The target was the chemotaxis protein CheX from a Lachnospiraceae bacterium. Its site combined a helical face, neighbouring loops and a short stretch of strand, and the starting design was an 85-residue minibinder.

Target sequence: MAANINVEYINPILKATVTVVRDACRLDVAIGKPSLATASFTDDEFLILMGITGEMKGQAIIDFPIEGGKEIASAMCMMPIESLDELAQSAICELCNMILGNSATLYSVAGRAIDITPPTICTGNVVFNANYAANIKIPILKDGARLFDINIAIKGDD

Starting binder sequence: EPYISLEEVLEYAEELREEYGDNAEVTVEEEDGDYYIEVEINLDNGEEVSLYFLFDEENGIIVIVKIITDPDGDIYVYIKIVPLQ

Binder strand 5 initially lay along target helix residues V7, I10, N11 and L14, while strands 3 and 4 covered the target loop from K33 to L36. All structures, and every gain, loss or lack of effect described here, were estimated by computation rather than measured. Each variant was made from, and compared with, the incumbent, meaning the best design up to that point.

D56Y/I79T was predicted to be strongly deleterious. Binder D56 had rested against target L36, and binder I79 against target I10 and I136, but the variant could not be placed reliably. A smaller, polar threonine may have suited those isoleucines poorly, although the two substitutions were not separated.

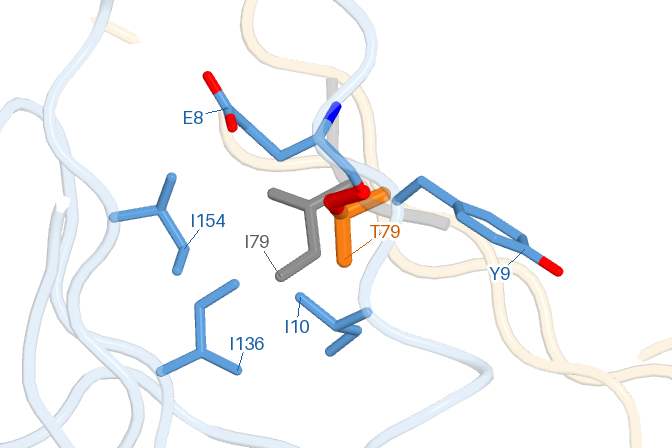
I79T, with the old side chain in gray, the new one in orange and target residues, including I10 and I136, in blue. Only one of the repeated predictions is pictured each time, with dashes for its possible hydrogen bonds; a bond that most other predictions lack is treated as absent in the text.

With V65T, predicted affinity fell sharply. The valine, in binder strand 4, had contacted target P34; the variant had no dependable binding geometry. Threonine is close to valine in shape, so the likely cost was a hydroxyl beside the nonpolar proline ring.

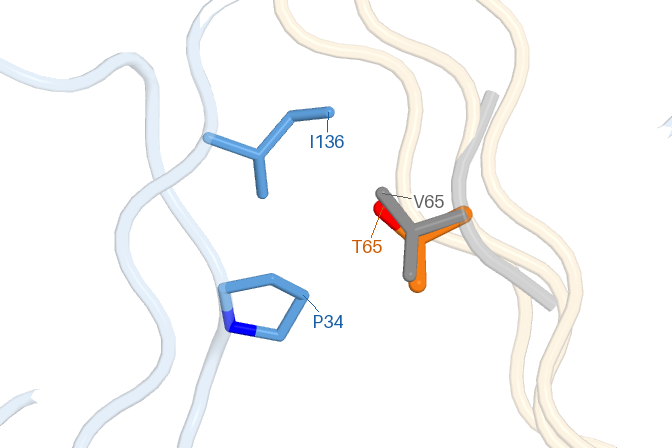
V65T laid onto the earlier design's pose, with target P34 and I136.

I79L/P83Q was predicted to be neutral, and the starting design remained the incumbent. Leucine kept the contacts with target I10 and I136, suggesting that a similar hydrophobic side chain could serve there. Binder Q83 reached target A2, where proline had made no lasting contact, without evident net benefit.

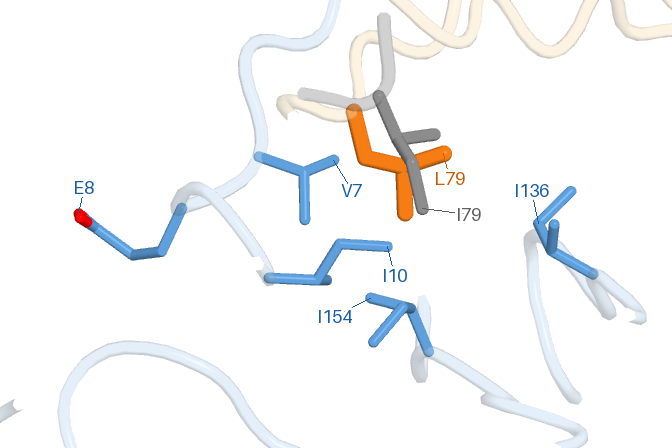
I79L with target V7, I10 and I136.

I75P strengthened predicted binding and gave a new incumbent. In binder strand 5, isoleucine had touched target I31, whereas proline touched both V18 and I31. Its compact ring probably fitted better between the target's helix and loop.

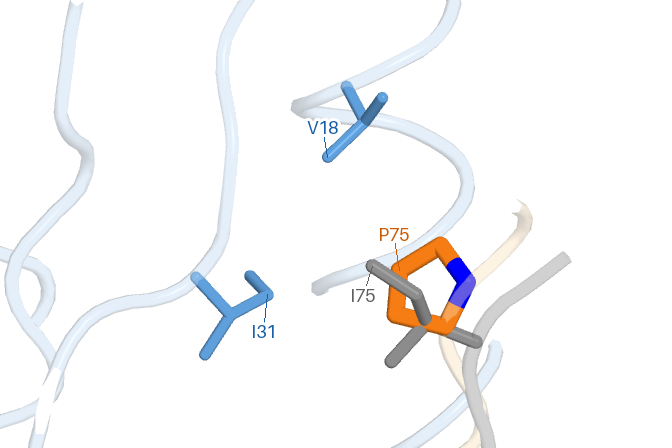
I75P with target V18 and I31.

The modelled interaction got weaker with V77Y/I81M. Both new strand 5 side chains kept the old contacts, with tyrosine adding target I31 and methionine adding target N6. However, binder P75 lost target I31 and binder I67 lost target P34, so the added reach may have displaced existing packing.

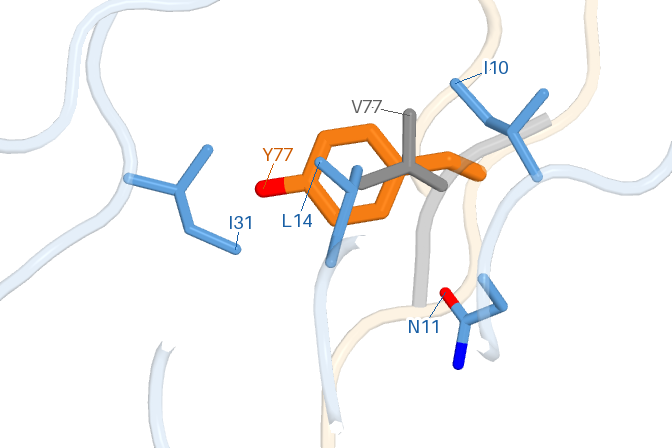
V77Y with target I10, N11, L14 and I31.

E29Y left predicted affinity about the same and was not kept. Neither side chain at this strand 1 position engaged the target consistently, which plausibly explained the lack of effect.

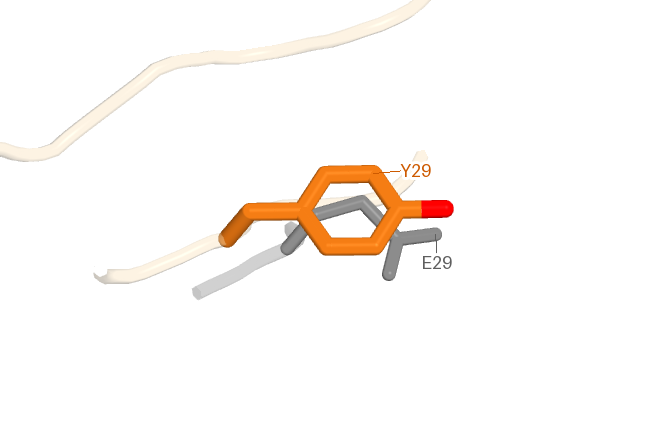
E29Y, with no target residue near enough to draw.

By the model, V77H/I81F was far less likely to bind. Binder V77 had sat against target I10 and L14, and binder I81 against target A133 and A134; the variant's placement was uncertain. Polar histidine on a hydrophobic patch, the bulk of phenylalanine, or both could have been responsible.

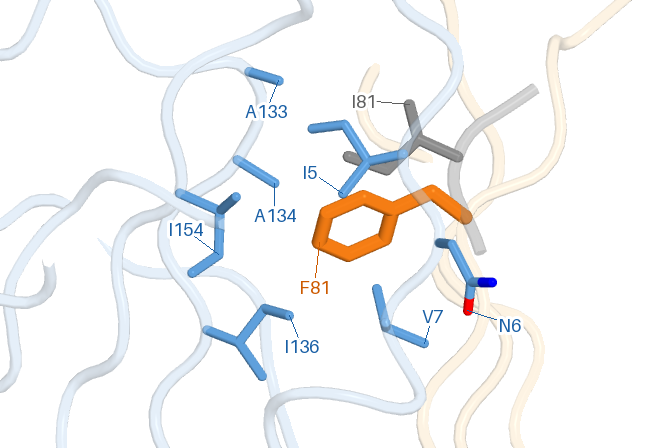
I81F with target I5, V7, A133 and A134.

Predicted binding was weaker for D74Q/P83F. Binder F83 gained packing against target A3 and I5 and a backbone hydrogen bond to A3, where proline had only grazed the target. Meanwhile, Q74 removed a binder negative charge near target K15 and R22, and the salt bridge to target K33 moved from binder E31 to E29. The contacts did not clearly explain the decline.

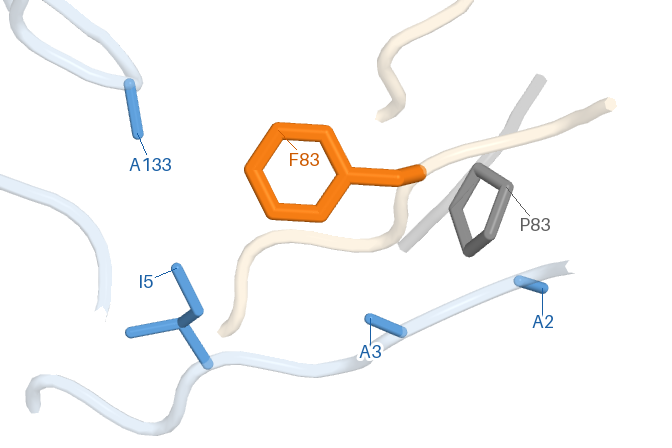
P83F with target A2, A3, I5 and A133.

P75V was predicted to be deleterious. Like the original isoleucine, valine contacted target I31 but missed V18, supporting the idea that proline helped by spanning both.

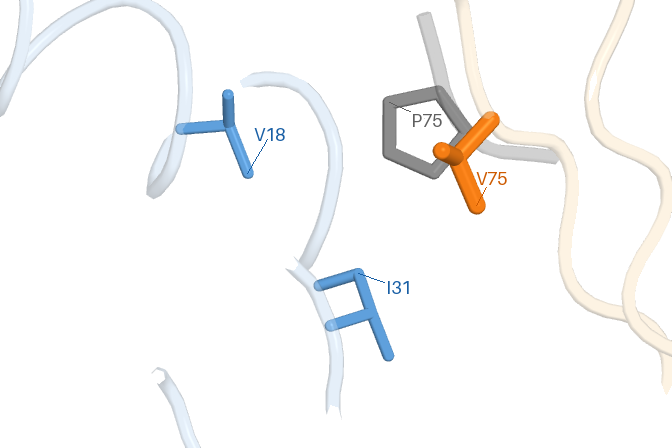
P75V with target V18 and I31.

Predicted affinity rose with E29Y/Y76D, and both substitutions joined I75P in the incumbent. Binder Y76 had simply leaned on target N11, whereas aspartate hydrogen-bonded to it and formed a salt bridge with target K15. Binder Y29 now met target K33 and hydrogen-bonded to the backbone of P34, while binder E31 and D32 paired with target K137. Since E29Y alone had been neutral, the gain probably came from aspartate matching this polar part of the helix, perhaps with help from the tyrosine.

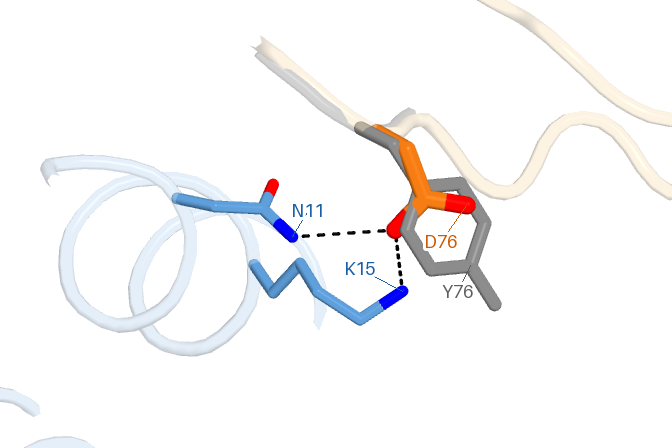
Y76D with target N11 and K15.

L54Y made the modelled interaction much weaker. The leucine, in binder strand 3, had nestled against target P34, S35 and L36, and no reliable arrangement emerged with tyrosine. The aromatic ring was probably too large for the space against this loop.

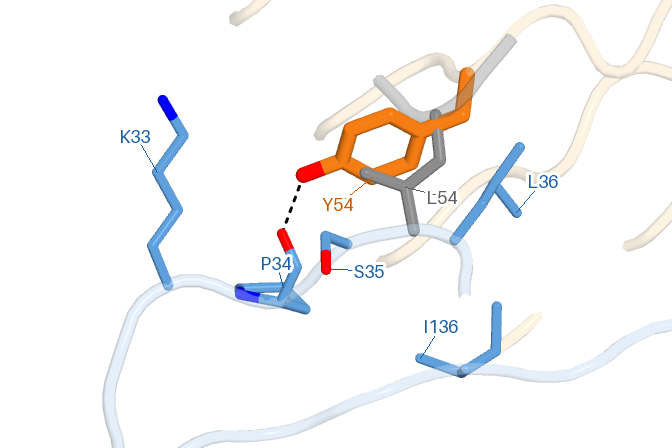
L54Y with target K33, P34, S35 and L36.

For P75K, predicted affinity fell steeply. Lysine retained contact with target I31 but lost V18, and the backbone hydrogen bond shifted from target K15 to N11. Binder Y29 and E31 also lost their loop contacts. Beyond missing target V18, as valine had, lysine put a flexible, charged chain on a hydrophobic patch, which may have deepened the loss.

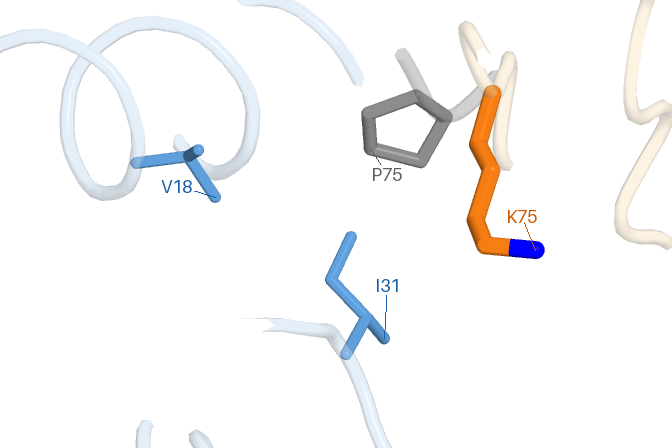
P75K with target V18 and I31.

K80L/I81V was predicted to be highly deleterious. Binder position 80 only skimmed the target with either side chain. Binder I81 had contacted target I5 and V7 and shared a backbone hydrogen bond with I5; valine kept only the packing against I5. This end of strand 5 may have loosened, though neither substitution was tested alone.

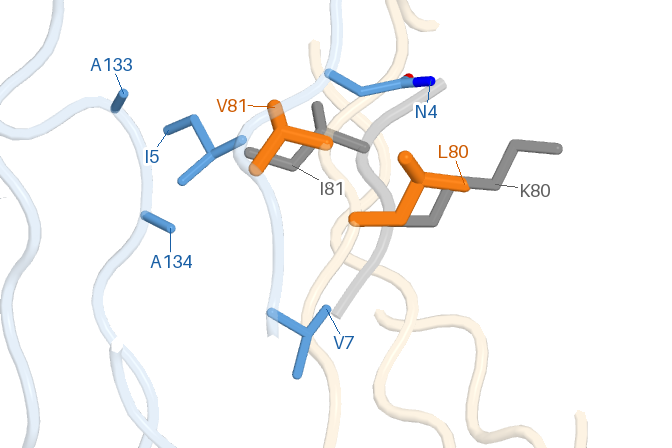
K80L/I81V with target N4, I5, V7, A133 and A134.

Y12E/F55M was less likely to bind, by the model. Binder position 12, in helix 1, had no persistent target contact before or after, and position 55, in strand 3, only brushed target L36. Binder Y29 and E31 lost their loop contacts, so an indirect effect through the binder's fold was possible, but the cause remained unclear.

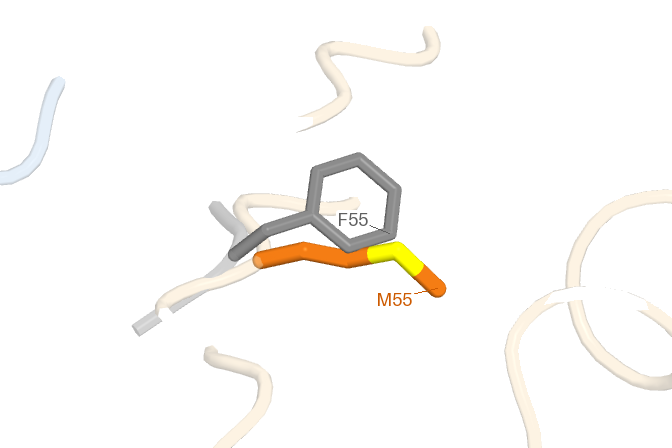
F55M, with no target residue close enough to show.

Predicted binding was far weaker with E31K/V65T. Binder E31, in strand 1, had touched target S35 and formed a salt bridge with target K137; lysine did neither. Binder T65 still contacted target P34. V65T had been strongly unfavorable alone and might have sufficed here, with the charge reversal possibly adding to the cost.

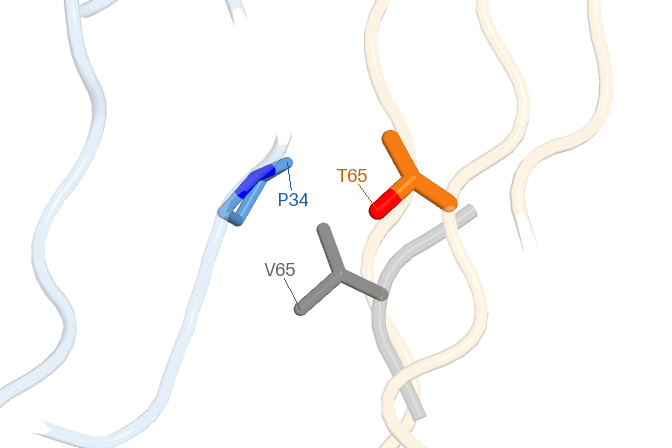
V65T with target P34.

L54I/D74N was predicted to be beneficial and was carried forward. Isoleucine kept leucine's contacts with target P34, S35 and L36, while asparagine exchanged a salt bridge with target R22 for a hydrogen bond. Binder D34 gained target L36 as binder Y29 and E31 lost their loop contacts. Different branching at the same size may have reseated the binder on the loop, but neither substitution could be credited individually.

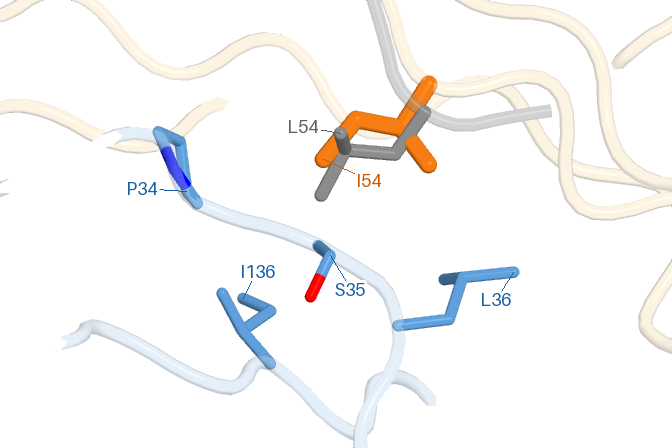
L54I with target P34, S35, L36 and I136.

The best design overall carried E29Y/L54I/D74N/I75P/Y76D. Its predicted binding was far stronger than that of the starting design, and its interface was modelled with confidence.

Final binder sequence: EPYISLEEVLEYAEELREEYGDNAEVTVYEEDGDYYIEVEINLDNGEEVSLYFIFDEENGIIVIVKIITDPDGNPDVYIKIVPLQ

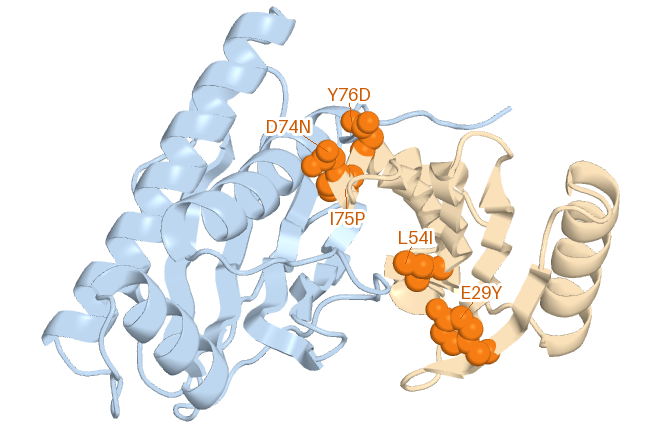
The final complex, with the target in pale blue, the binder in pale orange and side chains that differ from the start as orange spheres.

Overall, the predictions favored compact hydrophobic side chains against the target's P34–L36 loop, with isoleucine at binder position 54 and valine at 65. Along binder strand 5, they favored proline at 75 to span target V18 and I31, and aliphatic residues for the surface around target I5, I10, L14 and I136: valine at 77, isoleucine or leucine at 79, and isoleucine at 81. Polar partners suited the helix's polar residues, with binder D76 facing target N11 and K15 and, less certainly, binder N74 facing target R22. The predictions argued against aromatic bulk at binder position 54, a hydroxyl at 65 and replacing the proline at 75. On the weaker evidence of paired substitutions, they also discouraged rings at 77, a polar residue at 79 and reshaping the side chain at 81.